Target, a helix-turn-helix transcriptional regulator from Rothia: MPRKGTGKANRFSELLNEEIKVLMTRQSQTLVSMEEQTGISRNRLSKSVYNSESPLNTNELDQLCKALGAKPSEVVRRAERALQYESFALAAYRSDEPKGADEIFE

Starting binder, a nanobody: EVQLVESGGGLVQAGGSLRLSCAASGSISPIYGEGWYRQAPGKQRVVVASIFTRDRTIYSNSVKGRFTISRDNAKNTVYLQMNSLKPEDTAVYYCWLLDFDENSYWGQGTQVTVSS

In silico complex, binder last:
């Protein structure tokens, strides 16, 4: 039986995929080079990191971080902070006196 | 360094439309989010609309259904289409940009005035 897919990426997973994509771009890594270093197929990397159609799993995150010289903890932390910026922007306009941009963008 | 330049502001009658543009130039890191804030006289600057990666958009309740934010990645430009304008929309509109290095940038602002 073919393996069941991991499902659609939620917003946190999209942001985590984006952090990995940014690292790849900065290091001039291609899908081919990342497949060679990690063993994760180009199709899988395209569907997760590049197109965010599905989330990375923890094994894949570990292998990608090792290949990119990054700490998984830092990648996760950055994705969490990005999500916080979105949540704060949404919450700010729902208050009686919206907090100014300075609380998000100082 | 990134520079943001707003354009498209002006005077318009209530019920009318305007389209604001914000062009980004310079050494641009990967962009996490862009958007528009506005500041009415004597009030704090408040969010109007934001667009984040994967086209996630967020609108303030006061503009939902009337304003649309969009992005042209080839031109590094974000737009705000403002329809059904009301006098309450009168403000200086500022664009902003947040990159993946957590640097934030603001434009100089463009005046929008909606007459009754």
């Amino acid at each position: 039986m073919p393996r069941k897919g991991t499902g659609k990426a939620n917003r946190f997973s999209e942001l985590l995929n984006e952090e990995i994509k940014v690292l790849m771009t900065r290091q001039s890594q291609t899908l081919v080079s990342m497949e060679e270093q990690t063993g994760i197929s180009r199709n899988r990397l395209s569907k997760s990191v590049y197109n965010s159609e599905s989330p990375l799993n923890t094994n894949e995150l570990d292998q990608l971080c090792k290949a990119l010289g990054a700490k998984p903890s830092e990648v996760v932390r950055r994705a969490e902070r990005a999500l916080q910026y979105e949540s704060f922007a949404l919450a700010a306009y729902r208050s009686d006196e919206p907090k100014g941009a300075d609380e998000i963008f100082e | 360094e990134v520079q943001l330049v707003e354009s498209g502001g002006g005077l318009v009658q209530a019920g009318g439309s305007l389209r604001l543009s914000c062009a980004a130039s310079g050494s641009i890191s990967p962009i996490y989010g862009e958007g528009w804030y506005r500041q009415a006289p004597g009030k704090q600057r408040v969010v109007v609309a934001s667009i984040f990666t994967r086209d996630r958009t967020i609108y303030s309740n006061s503009v939902k259904g009337r304003f649309t934010i969009s992005r042209d990645n080839a031109k590094n430009t974000v737009y705000l289409q403002m329809n059904s304008l009301k006098p309450e929309d009168t403000a200086v509109y500022y664009c902003w940009l947040l990159d993946f290095d957590e640097n934030s940038y603001w434009g100089q602002g463009t005046q929008v005035t909606v007459s009754s």

The site was mostly helical. Target residues L15, V22, A82, Y85 and L90 offered nonpolar surface among the charges of R11, E18, E19, R26, R78, R81 and E86, with Y93 and P98 on a loop beyond. The nanobody reached it with all its CDRs and part of its framework. Numbering is sequential along each chain, not an antibody scheme, and every edit is in the binder. All structures and binding changes here came from a prediction model, and none was measured.

The first candidate carried F52I, W96Y and F100I, and was predicted to perform worse than the starting baseline. Binder F52 had rested on target E86, W96 on target F105, and F100 on target E18, E19 and V22. Shrinking these rings may have removed too much surface, but no reliable pose emerged to check.

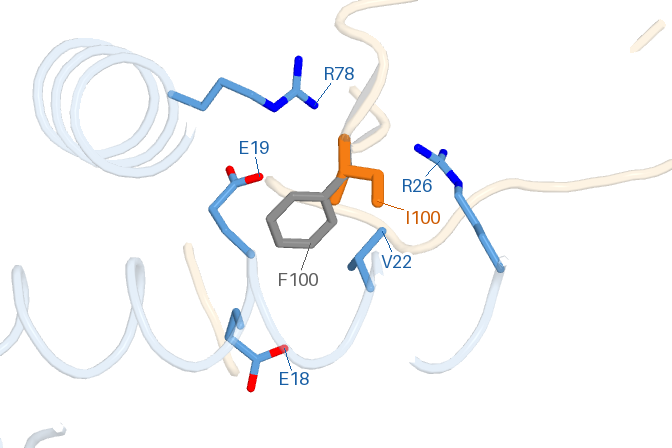
F100I overlaid on the earlier pose near target E18, E19 and V22, with the old side chain gray, the new one orange and target residues blue. Only one of the repeated predictions is pictured each time, with dashes for its possible hydrogen bonds; the text goes by what most predictions agree on, which may be fewer bonds.

The binder bearing P30I, Y32F, R56Y and F100Y was predicted to stick better, and became the baseline. I30 extended proline's contact with target V22 to T25 and R26. Y56 still lay against target R11, now without facing it with a like charge, a plausible benefit. F32 gave up tyrosine's hydrogen bonds to target A82 and E86 but stayed packed there, while Y100 kept the backbone hydrogen bond to target R78. No edit could be credited alone.

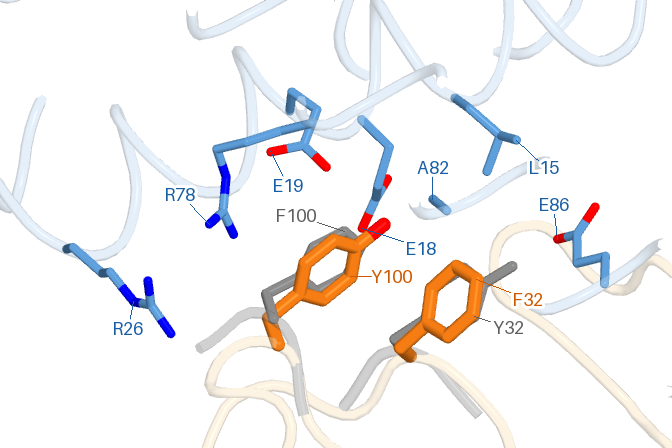
Y32F and F100Y among target L15, E18, R78, A82 and E86.

Introduced together, I30T, T53S, Y56N and Y59F sharply compromised the predicted affinity, and the model could not place the binder with confidence. The smaller residues probably thinned the packing of I30 on target V22, T53 on target E18 and Y56 on target R11. Binder Y59 had only grazed the target.

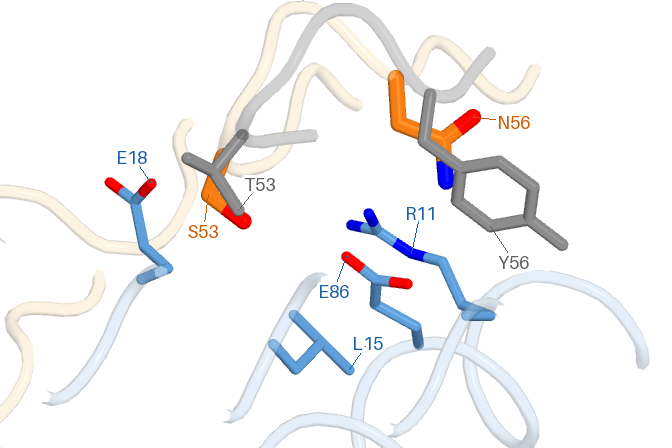
T53S and Y56N near target R11, E18 and E86.

With Y56Q, Y100L and D101R, modelled target engagement was reduced. The binder adopted a different pose, with Q56 off target R11 and L100 moved to target A82 and E86. Binder D101 had formed a salt bridge with target R26. Arginine paired with target E19 instead, but sat near the positive R26 and R78, likely an uncomfortable trade.

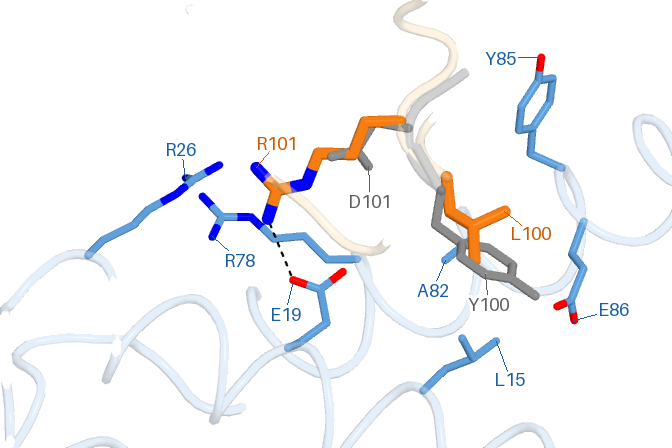
Y100L and D101R near target E19, R26, R78 and A82, with the old binder overlaid on the new pose.

The predicted affinity of the F32D, Y100D variant came out far behind the baseline, with no dependable pose. The rings had covered target A82 and V22, respectively. Aspartate there would bring negative charge close to target E86, E18 and E19, a likely source of repulsion.

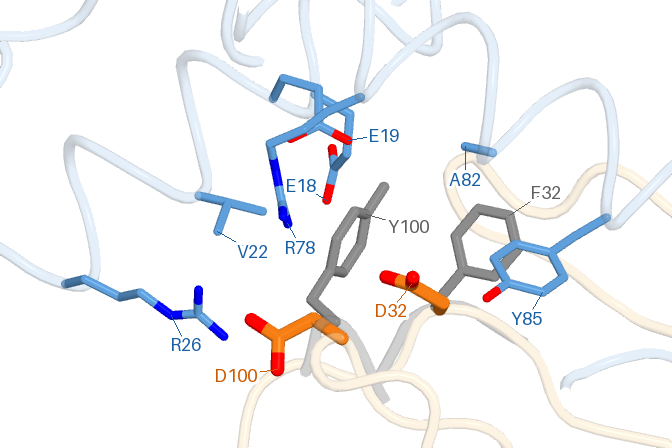
Y100D and F32D overlaid on the earlier pose near target E18, E19, V22 and A82.

The F32S, S104E variant performed better in the prediction, and both edits were carried forward. S32 lost the ring's packing on target A82, Y85 and E86, and binder E104 merely brushed the target, so their own contacts did not explain the gain. Elsewhere, binder T53 traded a hydrogen bond to target E18 for one to R11, and Y100 gained one to target E19.

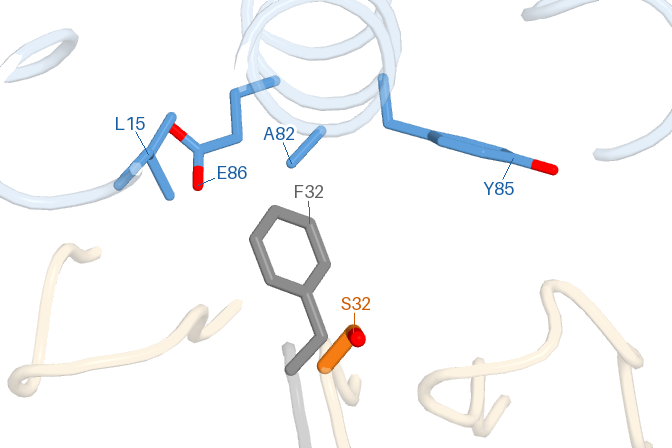
F32S beside target L15, A82, Y85 and E86.

A binder bearing Y56R, L98I, D101E and E104R was expected to stick less well than this new baseline. I98 still met target Y85, E101 kept the salt bridge to target R26, and R104 remained peripheral. R56 gained a salt bridge to target E86 but put positive charge back beside R11, which may have outweighed it.

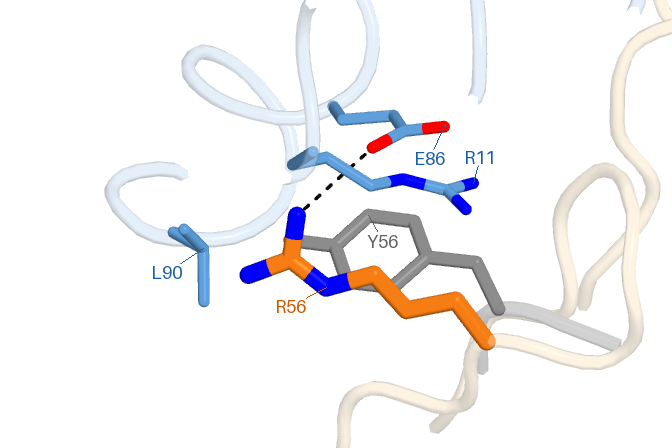
Y56R near target R11, E86 and L90.

Introducing F52W, R54Y and Y100F lowered the predicted affinity. W52 kept the packing on target E86 and A89. Y54 spread along target E14, N17 and E18 but lost arginine's salt bridge to E18, and F100 lacked the hydroxyl that had bonded to target E19. The pose shifted and framework contacts with target Y93 and P98 were lost, perhaps to accommodate the larger ring at 52.

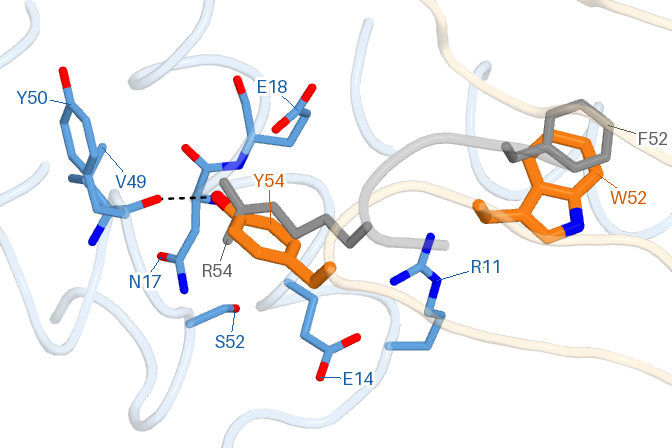
R54Y and F52W near target R11, E14, N17 and E18.

For F52Y, Y100A, D101N and E102D, predicted engagement was greatly reduced, and no pose could be trusted. Alanine removed the ring over target V22, asparagine neutralized the partner of target R26, and aspartate shortened the side chain that had reached target R81. Much of CDR3's grip was presumably weakened at once.

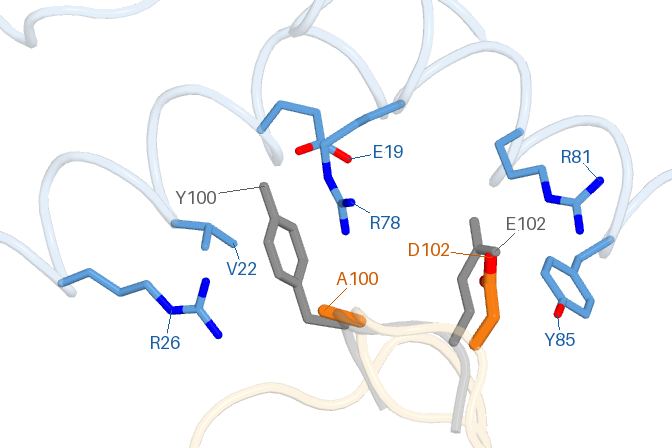
Y100A and E102D overlaid on the earlier pose near target E19, V22, R81 and Y85.

Set against the baseline, the I28T, S29F, Y56R, E102G variant came out behind in predicted affinity. Neither T28 nor F29 held a steady contact. R56 again sat between target R11 and E86, while glycine gave up the salt bridge to target R81 and the packing on Y85. The pose shifted, and framework contacts with target Y93 fell away.

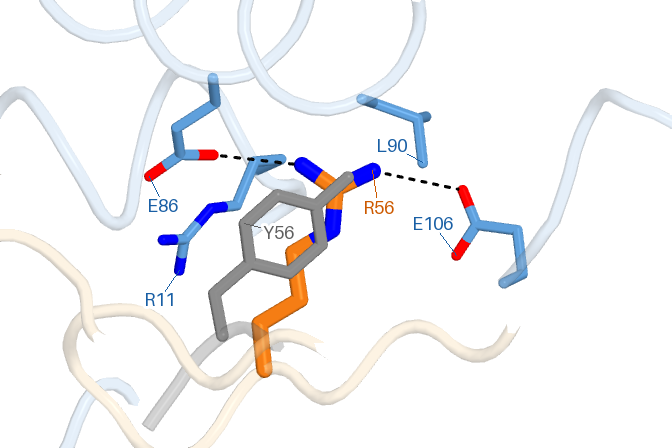
Y56R among target R11, E86 and L90.

The candidate with S32F, E34M and R54L was predicted to perform better, and took over as the baseline. The restored F32 packed on target L15, A82 and E86, whereas position 34 made no steady contact before or after. L54 gave up the salt bridge to target E18 and lay against E14 and E18, and binder T53 regained its hydrogen bond to E18. Since removing F32 had also accompanied a gain, its value probably depended on the other edits.

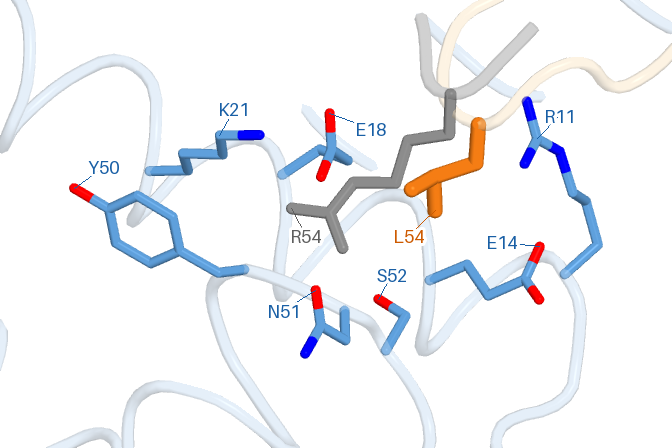
R54L near target R11, E14 and E18.

The binder bearing I30F, T53A, L98K and D101N was modelled as sticking far worse, and its placement was uncertain. Alanine could not supply T53's side-chain hydrogen bond to target E18, nor asparagine the salt bridge to target R26. Lysine also put a charge where leucine had packed on target Y85. Any of these could have contributed.

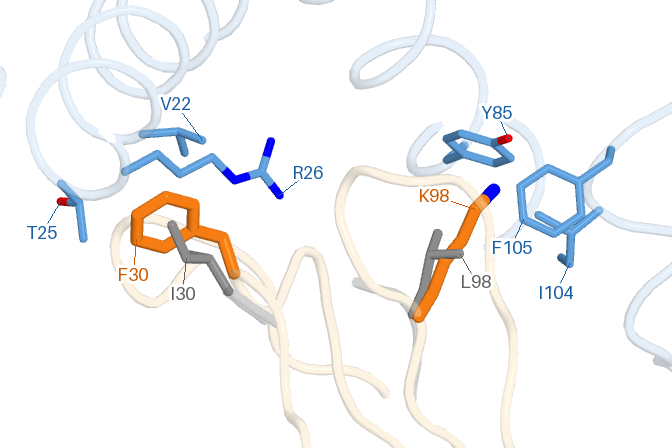
I30F and L98K overlaid on the earlier pose near target V22, R26 and Y85.

Together, T53S, Y56Q, I58E and E102Q severely compromised the computed affinity. In a shifted pose, S53 kept the backbone bond to target R11 but lost E18, and Q56 lost target E86. E58 set a charge against the nonpolar target L90. Q102 hydrogen-bonded to target Y85, apparently a poor substitute for the salt bridge to R81.

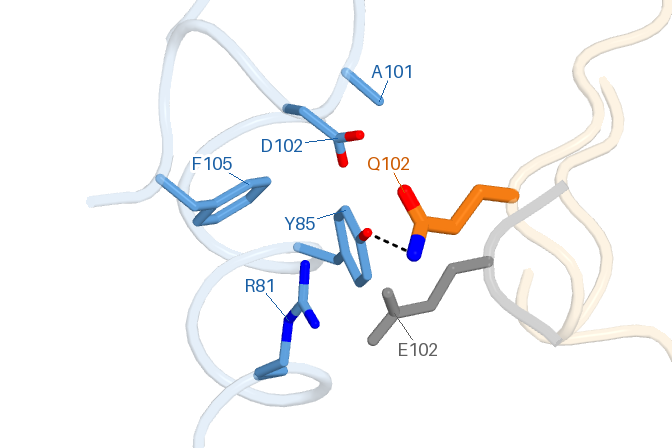
E102Q near target R81 and Y85.

The predicted effect of T53P, Y56R and E102D was a steep drop in engagement, with no convincing pose. Proline has neither a hydroxyl nor a backbone NH, so it probably disturbed the bonding of position 53 to target E18 and R11. The other edits returned positive charge beside target R11 and shortened the reach toward R81.

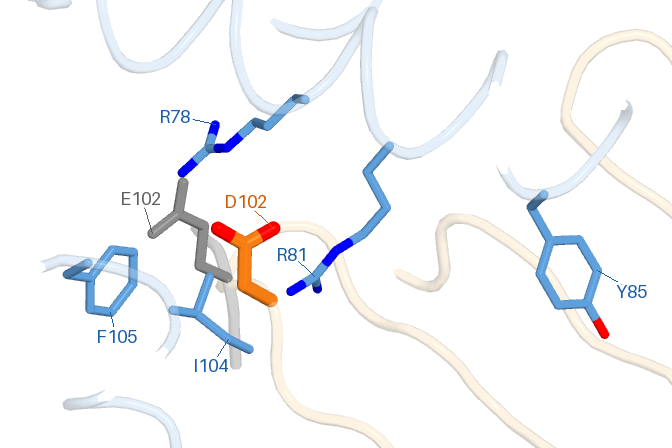
E102D near target R78, R81 and Y85.

With S29T and E104K, predicted affinity came out even with the baseline, which stayed in place. T29 lost serine's hydrogen bond to target R26. K104 picked up target E103, I104 and E106 at the end of the chain, and the framework gained contacts there too. These changes may have cancelled, or simply mattered little.

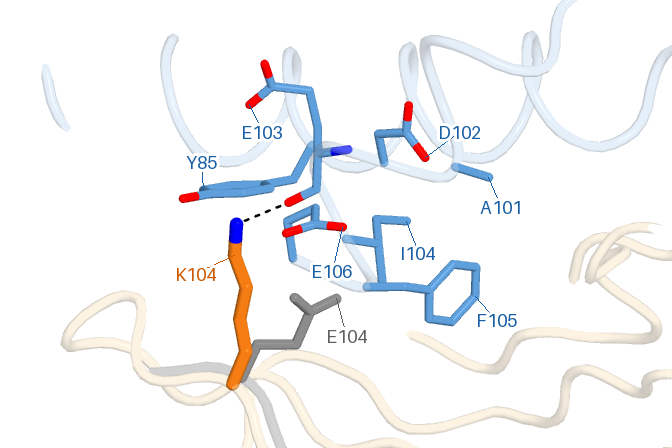
E104K near target E103, I104 and E106.

The F32W, E102D variant performed far worse in the model. W32 hydrogen-bonded to target E86 but left L15, and the pose shifted. D102 kept the charge yet lost both target R81 and Y85, suggesting that glutamate's length mattered, although the bulkier tryptophan could also have been responsible.

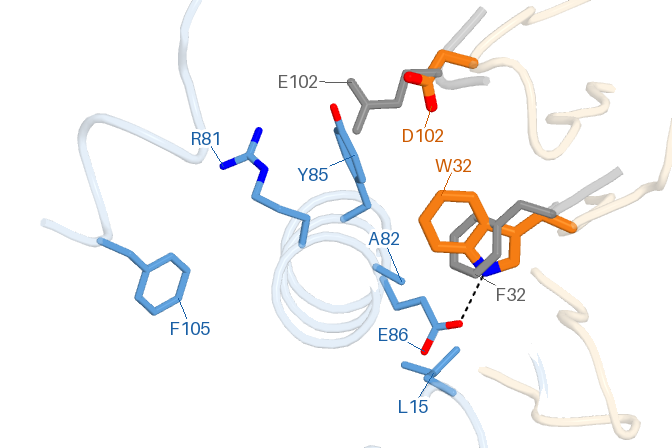
F32W and E102D near target L15, R81, Y85 and E86.

A binder with F32P and Y100L was predicted to stick much less well, and docked differently. P32 touched only target Y85. L100 left target E19 and V22 for R78, R81 and A82, losing the backbone bond to R78. Both candidates with L100 changed pose, hinting that a ring there helped seat CDR3.

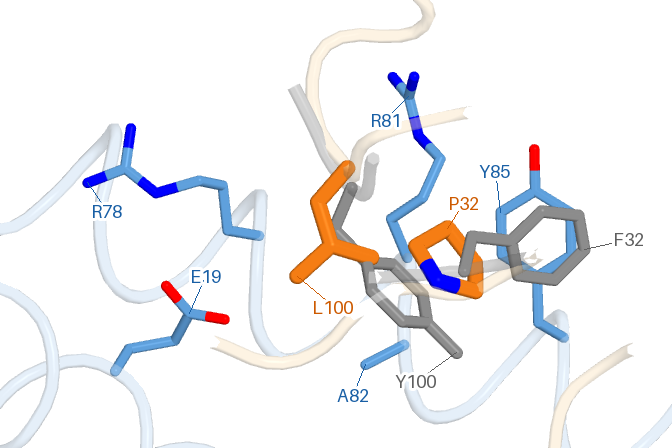
Y100L and F32P near target E19, R78, A82 and Y85, with the old binder overlaid on the new pose.

Introduced into the baseline, I30F, F52L, Y56F and E102Q gave a much lower predicted affinity. F30 and F56 kept their predecessors' partners, and L52 traded target A89 for Y85. The clearest loss was at Q102, which no longer held target R81 or Y85.

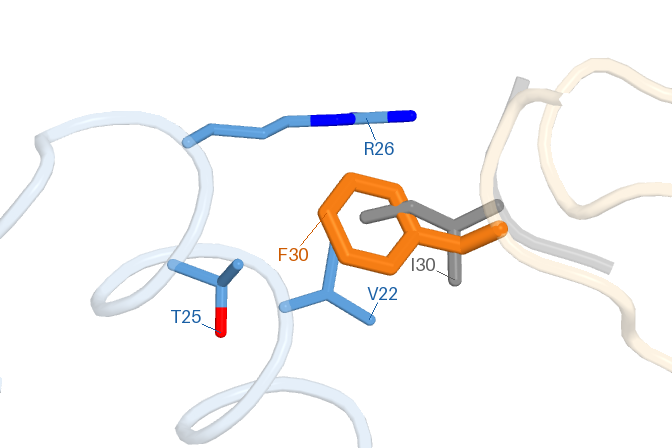
I30F against target V22, T25 and R26.

With S29A, F52Y and Y100F, computed engagement was reduced. A29 lost the hydrogen bond to target R26, Y52 lost target A89, and the pose shifted. F100 kept tyrosine's contacts. Because the bond from position 29 had been lost before with no net cost, the added hydroxyl at 52 or the missing one at 100 seemed the likelier cause.

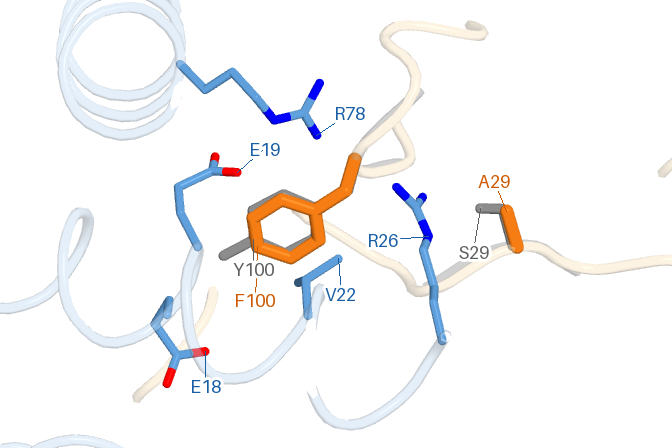
Y100F and S29A near target E19, V22, R26 and R78.

The best design overall was the candidate that introduced S32F, E34M and R54L. Relative to the start it carried P30I, Y32F, E34M, R54L, R56Y, F100Y and S104E, and it was predicted to bind far better, with a confidently modelled interface.

Final binder: EVQLVESGGGLVQAGGSLRLSCAASGSISIIFGMGWYRQAPGKQRVVVASIFTLDYTIYSNSVKGRFTISRDNAKNTVYLQMNSLKPEDTAVYYCWLLDYDENEYWGQGTQVTVSS

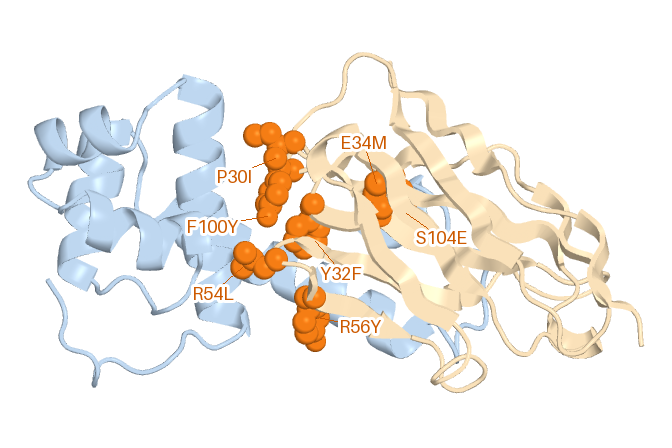
The final complex, with the target pale blue, the binder pale orange and side chains that differ from the start as orange spheres.

Edits always came in groups, so what the predictions favor has to be inferred from patterns. In CDR3 they favored tyrosine at 100 over target E19 and V22, leucine at 98 on target Y85, and acids facing the target's arginines: D101 for R26 and E102 for R81. In CDR2 they favored F52 on target E86 and A89, T53 bonded to target R11 and E18, and Y56 against target R11, with leucine fitting at 54 and isoleucine at 58. In CDR1, I30 covered target V22, while 32 accommodated phenylalanine or serine depending on context. The framework held target Y93, and position 104 tolerated either charge.

The predictions argued against a nonaromatic residue at 100, shortening or neutralizing E102, removing the negative charge at 101, replacing F52 or T53, and putting arginine at 56 beside target R11. Every candidate that made one of those changes fell behind its baseline in the model.